Shaping a nanobody against cichlid S100 beta

A phenylalanine stands out from the last helix of this target, with cysteines and valines on one side and acidic residues close by. The protein is S100 calcium binding protein beta (neural) from Cichlidae, and the binder is a nanobody of 120 residues. All structures and binding outcomes here are computer predictions, and none has been measured.

Target sequence: MMTDLETSMATIIAVFQKYSEREGDKHKLKKGELKDLLHDELPDLMASVNDQAALDSLMESLDTDGDAECNFQEFMAFIATVTVCCHEFFKDEHE

Starting nanobody: QVQLQESGGGLVQPGGSLRLSCAASGLISIFNIMSWYRQAPGKERELVATTYRFLGLTQYADSVKGRFTISRDNAKNTVSLQMNSLKPEDTAVYYCNLRDFRGGLRYEYWGQGTQVTVSS

Predicted structure:
Amino acid sequence: MMTDLETSMATIIAVFQKYSEREGDKHKLKKGELKDLLHDELPDLMASVNDQAALDSLMESLDTDGDAECNFQEFMAFIATVTVCCHEFFKDEHE
Amino acid sequence: QVQLQESGGGLVQPGGSLRLSCAASGLISIFNIMSWYRQAPGKERELVATTYRFLGLTQYADSVKGRFTISRDNAKNTVSLQMNSLKPEDTAVYYCNLRDFRGGLRYEYWGQGTQVTVSS
């Protein structure tokens, strides 16, 4: 039986794979697949990124090697960054 | 290489207003948190107000709620603190703080501080 943390990790992998399997290299997200993932899976993030310059900056941060694709390691770095940033809010509330 | 520059401090009478500004130079991510802290002589530095770009939220210390307003200009990477109805208890050095997040890591930067003095 999986713990909550193990389940969460498996879900992250499953979400990435759900979009990366659509076309081409099934282990990388193309720009369109990444945009779909962000829109469908992180709607609150997309709502807070409410102008084109912010959206462009976000998309650039996920394509660190400039090949217009996002591998799983880049995706995990992004997830870590978002999570660490959100954790600051909880820390500030409990201080 | 990120640097923070505060401005707008000064001397004001009780009941007066001041607007502090802080500009960040250098590259910062959209995952940033900008805050104002203050420190009066002999006291610990305390959080005054925070804006979370990613979350679209702001928070205030209870002692300043309804009197202070934090706002940001994302195009200029600038945060401002509008301070109204100032009291002698608000006298302190005010510091701008930036928490920036890249590659799963946290980077923190402080400004040099700007003096606010509220005296009758």

Numbering runs sequentially along each chain, with no antibody scheme. Substitutions always belong to the binder, and each mutant is built on and compared with the working design, the best so far.

Q: How do I30L, L55W and R99Y affect binding strength?

A: Predicted strength falls sharply. Originally, Ile30 in CDR1 rests on the target's Leu58, Leu55 in CDR2 on its Phe89, and Arg99 in CDR3 forms salt bridges with its Glu88 and Asp92. The mutant has no reliable pose to inspect. Tyrosine cannot supply that positive charge, which may matter, but the starting design is kept without a clear culprit.

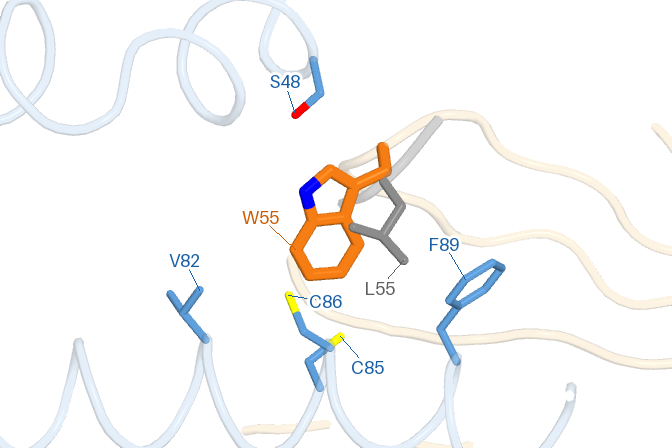
L55W, overlaid on the earlier pose near target Cys86 and Phe89, with the old side chain gray, the new one orange and target residues blue. Each close-up shows one of several predicted models, with close polar atoms joined by dashes; the discussion ignores those that don't recur across predictions.

Q: Is binding enhanced by R99Q, G104S and R106K?

A: No, it is predicted to be greatly diminished. Within CDR3, Gly104 had made a backbone hydrogen bond to the target's Thr81, and Arg106 had paired with its Glu88. Lysine keeps a charge, while glutamine at 99 gives one up, a possible cost beside an acidic patch. No dependable pose emerges to check this.

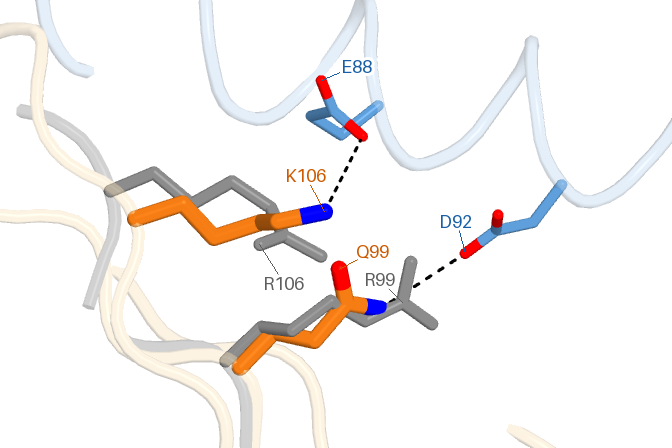
R99Q and R106K beside target Glu88 and Asp92.

Q: What do R99Y, G103R and R106H do to affinity?

A: They lower the expected affinity greatly, leaving the pose uncertain. Both arginines that paired with the target's Glu88 are gone, and a bulky side chain replaces Gly103, whose backbone bonded to the target's Thr81. A charge moved along the loop seems a poor substitute. The starting design stands.

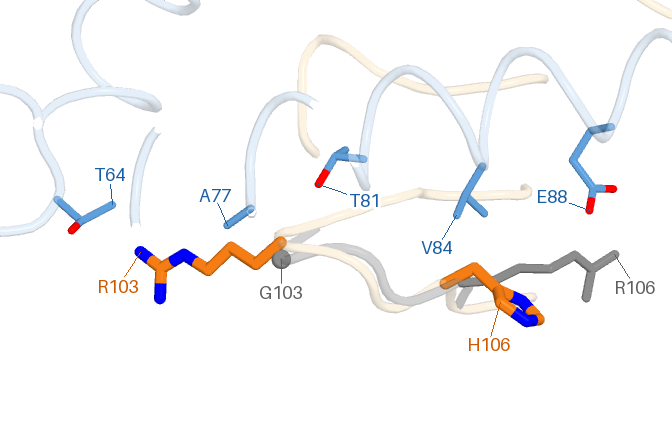
G103R and R106H, overlaid on the earlier pose near target Thr81, Val84 and Glu88.

Q: Do F54I, L55F and T58I make the binder stickier?

A: Yes, it is predicted to be stickier. In CDR2, Phe54 had covered the target's Leu45, Val82, Cys85 and Cys86, with a backbone hydrogen bond to Ser48. The smaller Ile54 retains Leu45 and Cys85. Position 55 leaves Phe89 and, as phenylalanine, lies against the target's Asp44, Leu45 and Cys86, taking over the Ser48 bond. The ring may fit better one step along the loop. Position 58 makes no lasting contact either way. This becomes the working design.

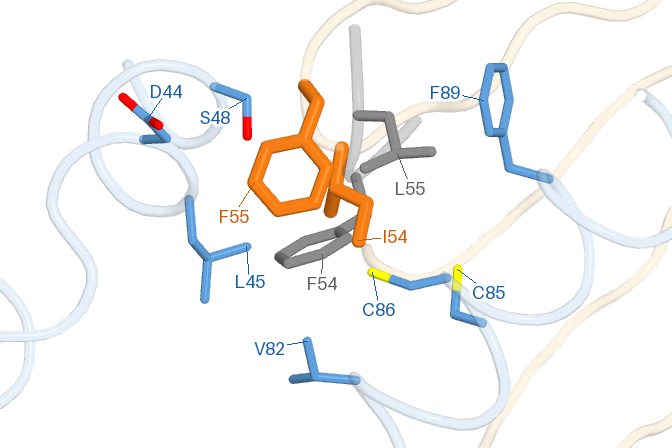
F54I and L55F among target Asp44, Leu45, Ser48, Cys86 and Phe89.

Q: What is the impact of I30S and R53L on binding strength?

A: Computed strength decreases steeply. Ile30 had nestled against the target's Ala54 and Leu58, which the small, polar serine only grazes. Arg53 in CDR2 had brushed the target's Ser48, Asp51 and Ala54, whereas leucine finds no stable partner. Lost nonpolar cover is a plausible cause, though the substitutions cannot be separated.

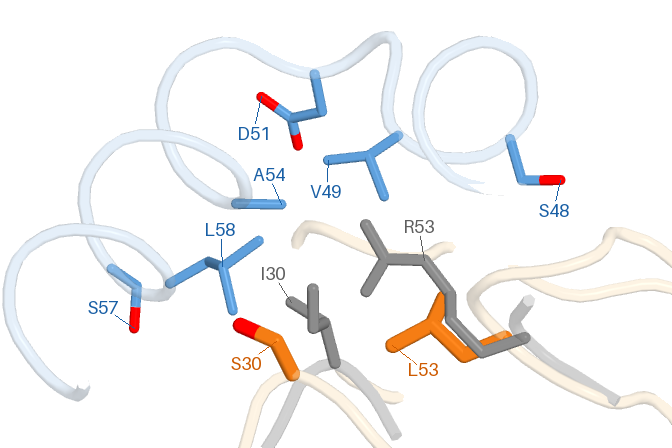
I30S and R53L near target Asp51, Ala54 and Leu58.

Q: Does the mutant with R99G and F101Y bind better?

A: No, predicted binding is far weaker, and no trustworthy pose is found. Glycine cannot form Arg99's salt bridges, and tyrosine adds a hydroxyl to the CDR3 ring that lay across the target's Val84, Cys85 and Glu88. Either could be responsible, and neither is kept.

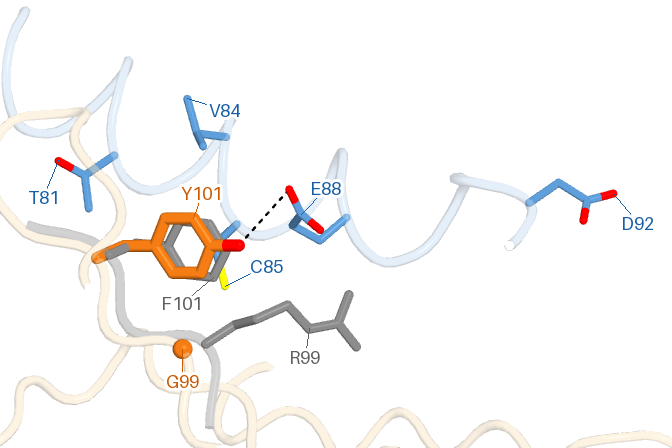
R99G and F101Y near target Val84, Cys85, Glu88 and Asp92.

Q: Where do Y52L and G104A take affinity?

A: They raise it in the prediction. Tyr52 in CDR2 had touched the target's Phe89 and hydrogen bonded to Asp92. Leucine gives up that bond and settles against Cys85, Cys86 and Phe89, a nonpolar surface that probably suits it. Ala104 loses glycine's backbone bond to the target's Thr81. Meanwhile the binder's Ile33 and Thr50 reach Phe89, and its framework Leu47 meets Asp92, although Ile54 slips off Leu45 and Cys85. Both substitutions join the working design.

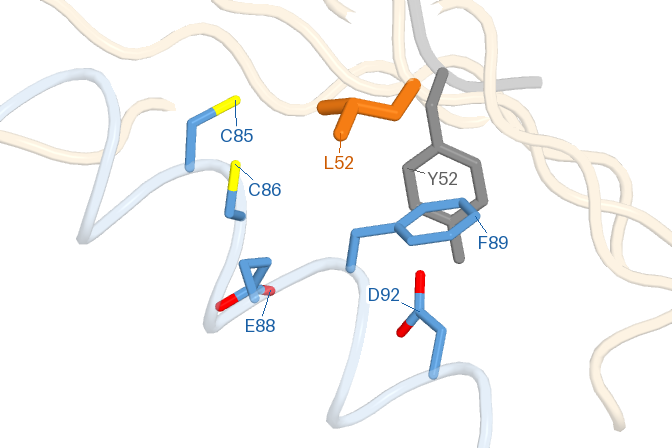
Y52L beside target Cys85, Cys86, Phe89 and Asp92.

Q: Is the binder stickier with F31K, I33S and R53E?

A: No, it is modelled as much less sticky, with no credible pose. In CDR1, Phe31 had sat on the target's Phe78, Thr81 and Val82, and Ile33 on Glu88 and Phe89. Arg53 by now bonds to the target's Ser48 backbone and pairs with its Asp51. The mutant makes two greasy side chains polar and puts an acid where it could repel Asp51, all likely liabilities.

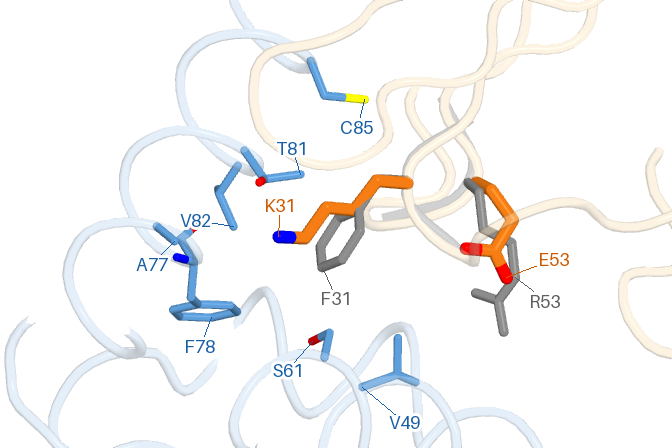
F31K and R53E, overlaid on the earlier pose near target Val49, Phe78 and Val82.

Q: How does binding strength respond to I54L and R99P?

A: It is predicted to decrease. Leu54 keeps isoleucine's contact with the target's Val82 and adds Leu45, but Pro99 scarcely reaches Glu88 and forms neither of arginine's salt bridges. The binder's Thr50 also loses a hydrogen bond to the target's Asp92. The weakened hold on the acids probably outweighs the added packing, though a pose survives without Arg99.

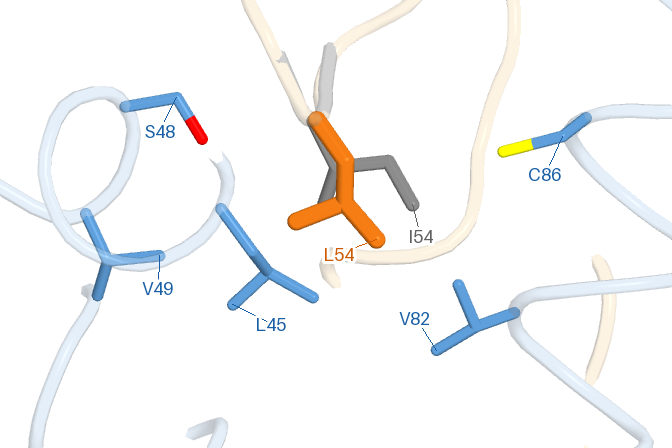
I54L among target Leu45, Val82 and Cys86.

Q: Do R53L, F55L and R106E enhance binding?

A: No, computed binding is greatly diminished. Leu53 loses arginine's links to the target's Ser48 and Asp51. Leu55 only skims Leu45 and Cys86, where the ring had packed. Glu106 faces the target's Glu88 with a like charge, in place of a salt bridge. Each could hurt, and all are dropped.

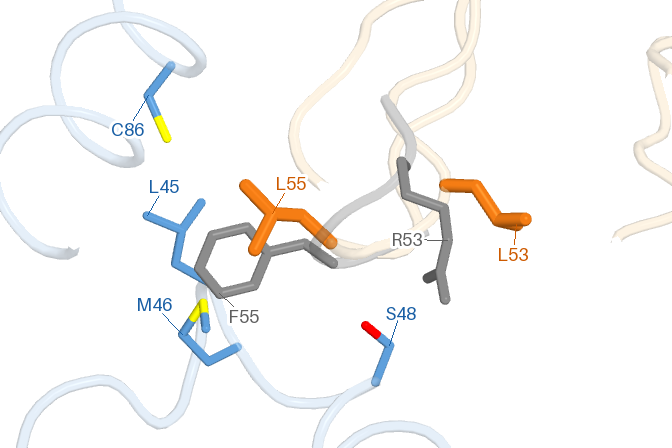
F55L and R53L near target Leu45, Ser48 and Cys86, with the old binder overlaid on the new pose.

Q: What happens to affinity with F31E and L57D?

A: Predicted affinity drops a long way, and the binder shifts position. Glu31 lies against the target's Leu45, Val82 and Cys85, without the ring's contacts to Phe78 and Thr81. In CDR2, Leu57 had touched the target's Phe89 and Phe90, while aspartate keeps only Phe89 and sits near Glu93. Burying one acid and placing another beside a like charge are both probably costly.

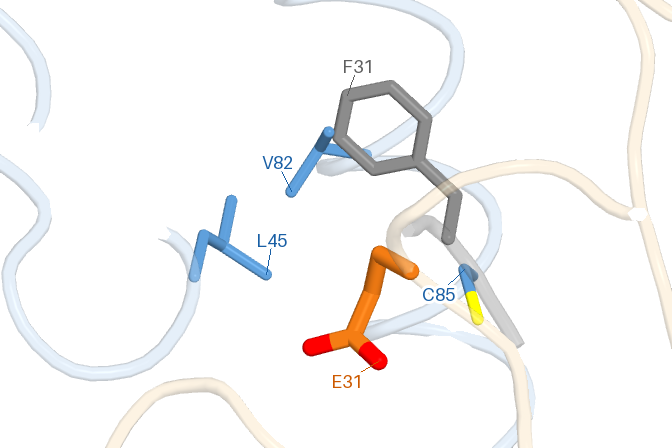
F31E near target Leu45, Val82 and Cys85, with the old binder overlaid on the new pose.

Q: Will S35G, L52N and F101L give a stickier binder?

A: No, a much less sticky one is expected. Gly35 in CDR1 loses serine's faint touch on the target's Asp92. Asn52 keeps Phe89 but leaves both of the target's cysteines, and Leu101 holds Val84 and Cys85 without reaching Glu88 as the ring did. Thinner nonpolar cover along this helix may explain the fall.

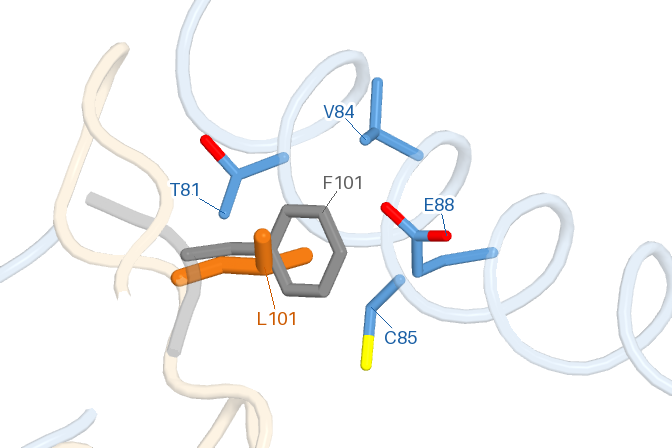
F101L beside target Val84, Cys85 and Glu88.

Q: What effect do T50M, T51R and R53T have on binding strength?

A: Modelled strength decreases heavily. All three lie in CDR2. Met50 touches the target's Phe89 and Asp92 but cannot make threonine's hydrogen bond to Asp92. Position 51 just grazes Phe89 before and after. Thr53 loses both the Ser48 backbone bond and the Asp51 salt bridge. These missing polar links are the likeliest explanation, and the working design is unchanged.

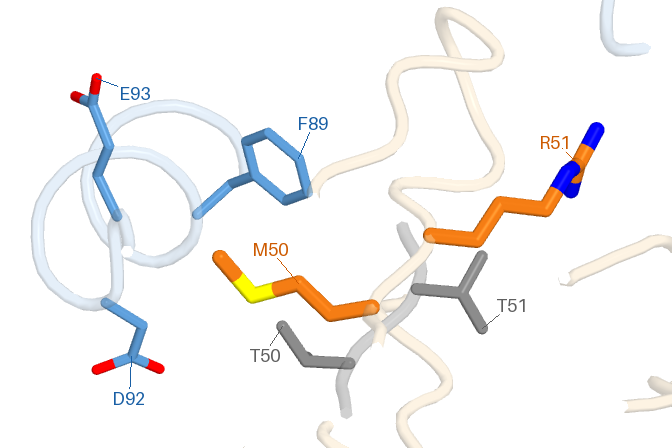
T50M and T51R near target Phe89, Asp92 and Glu93.

Q: Is binding enhanced by L57G, L105I and R106K?

A: Yes, it is predicted to be enhanced. Gly57 gives up leucine's packing on the target's Phe89 and Phe90, position 105 in CDR3 remains without a regular partner, and Lys106 preserves the Glu88 salt bridge with less packing. Elsewhere the binder's Thr50, Ile54 and Ala104 gain contacts with the target's Asp92, Leu45 and Ala80 respectively, while others lapse. The contacts do not clearly explain the gain. All three substitutions enter the working design.

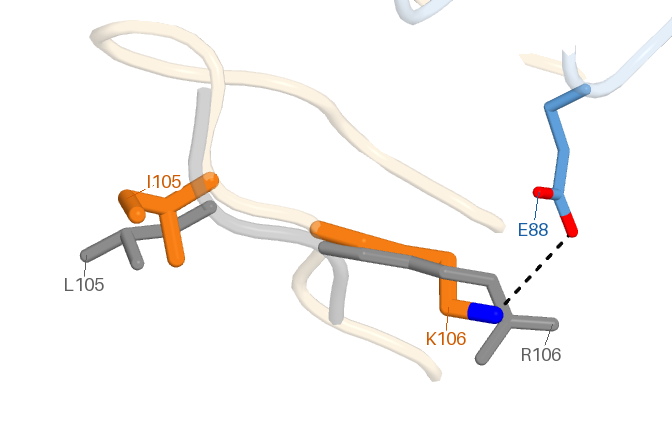
R106K and L105I with target Glu88.

Q: How do S35E and G56D change affinity?

A: They lower the computed affinity. Ser35 had lightly touched the target's Asp92, and glutamate now brings a like charge there, while the binder's Thr50 loses its bond to that residue. Asp56 in CDR2 presses on the target's Ser48, which glycine only brushed. Repulsion at Asp92 plausibly outweighs this.

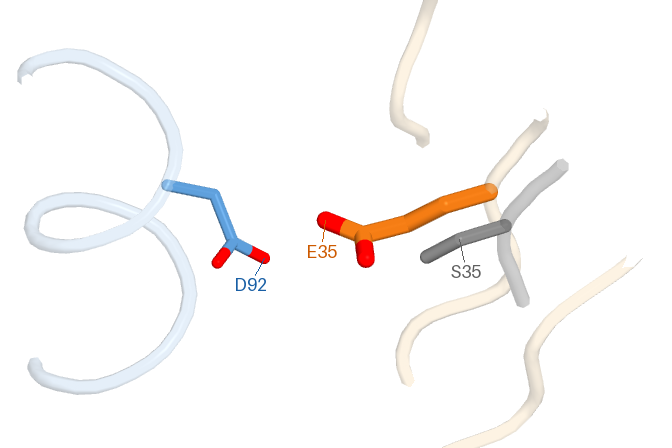
S35E beside target Asp92.

Q: Do F55L, G103Y and K106E make it stickier?

A: No, it is predicted to be less sticky. Leu55 keeps the target's Asp44 and the Ser48 bond but loses Leu45 and Cys86. Tyr103 reaches the target's Thr64 and bonds through its backbone to Thr81, which glycine had only skimmed. Glu106 trades the Glu88 salt bridge for a like charge. The gains at 103 apparently fail to cover these losses.

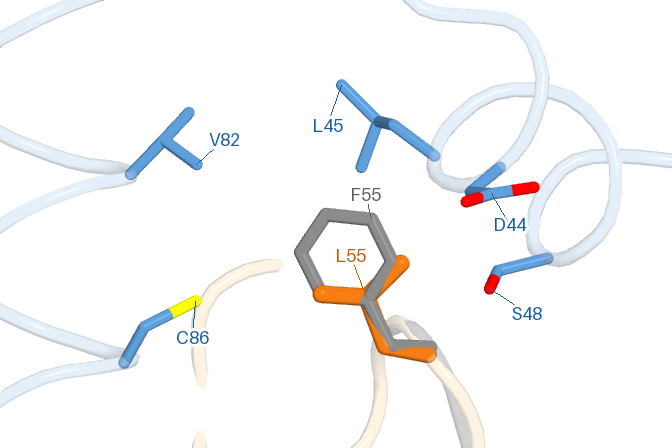
F55L among target Asp44, Leu45, Ser48 and Cys86.

Q: What is the impact of I33W, I54Q and F101M on binding strength?

A: Predicted strength decreases greatly, and the pose cannot be placed with confidence. Ile33 had fitted against the target's Glu88 and Phe89, Ile54 against Leu45, and Phe101 across Val84, Cys85 and Glu88. Added bulk, a polar amide or the missing ring could each disturb that fit. None is kept.

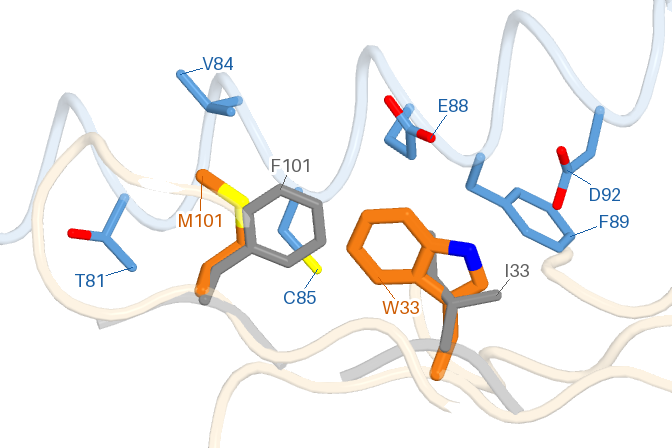
I33W and F101M, overlaid on the earlier pose near target Val84, Cys85, Glu88 and Phe89.

The best design overall carries Y52L, F54I, L55F, L57G, T58I, G104A, L105I and R106K. It is predicted to bind far better than the start, with a confidently modelled interface.

Final nanobody: QVQLQESGGGLVQPGGSLRLSCAASGLISIFNIMSWYRQAPGKERELVATTLRIFGGIQYADSVKGRFTISRDNAKNTVSLQMNSLKPEDTAVYYCNLRDFRGAIKYEYWGQGTQVTVSS

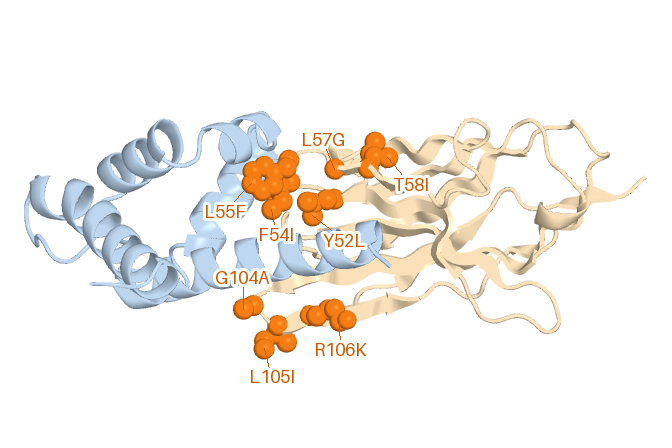
The final complex, with the target pale blue, the binder pale orange and side chains that differ from the start as orange spheres.

The predictions favor nonpolar side chains over the target's helical faces. That means rings at binder position 31 for the target's Phe78 and Val82, at 55 for Leu45 and Cys86, and at 101 for Val84 and Cys85. Aliphatic side chains suit 30 against the target's Leu58, 33 and 52 against Phe89, and 54 against Leu45.

Around that core, they favor partners for the target's acids: binder Arg53 for Asp51, Arg99 for Glu88 and Asp92, lysine or arginine at 106 for Glu88, and Thr50's hydroxyl for Asp92. They disfavor acids near Glu88, Asp92 or Glu93, charged or polar replacements in the core, and losing Arg53 or Arg99. Since every mutant combines substitutions, these preferences are inferences from recurring patterns.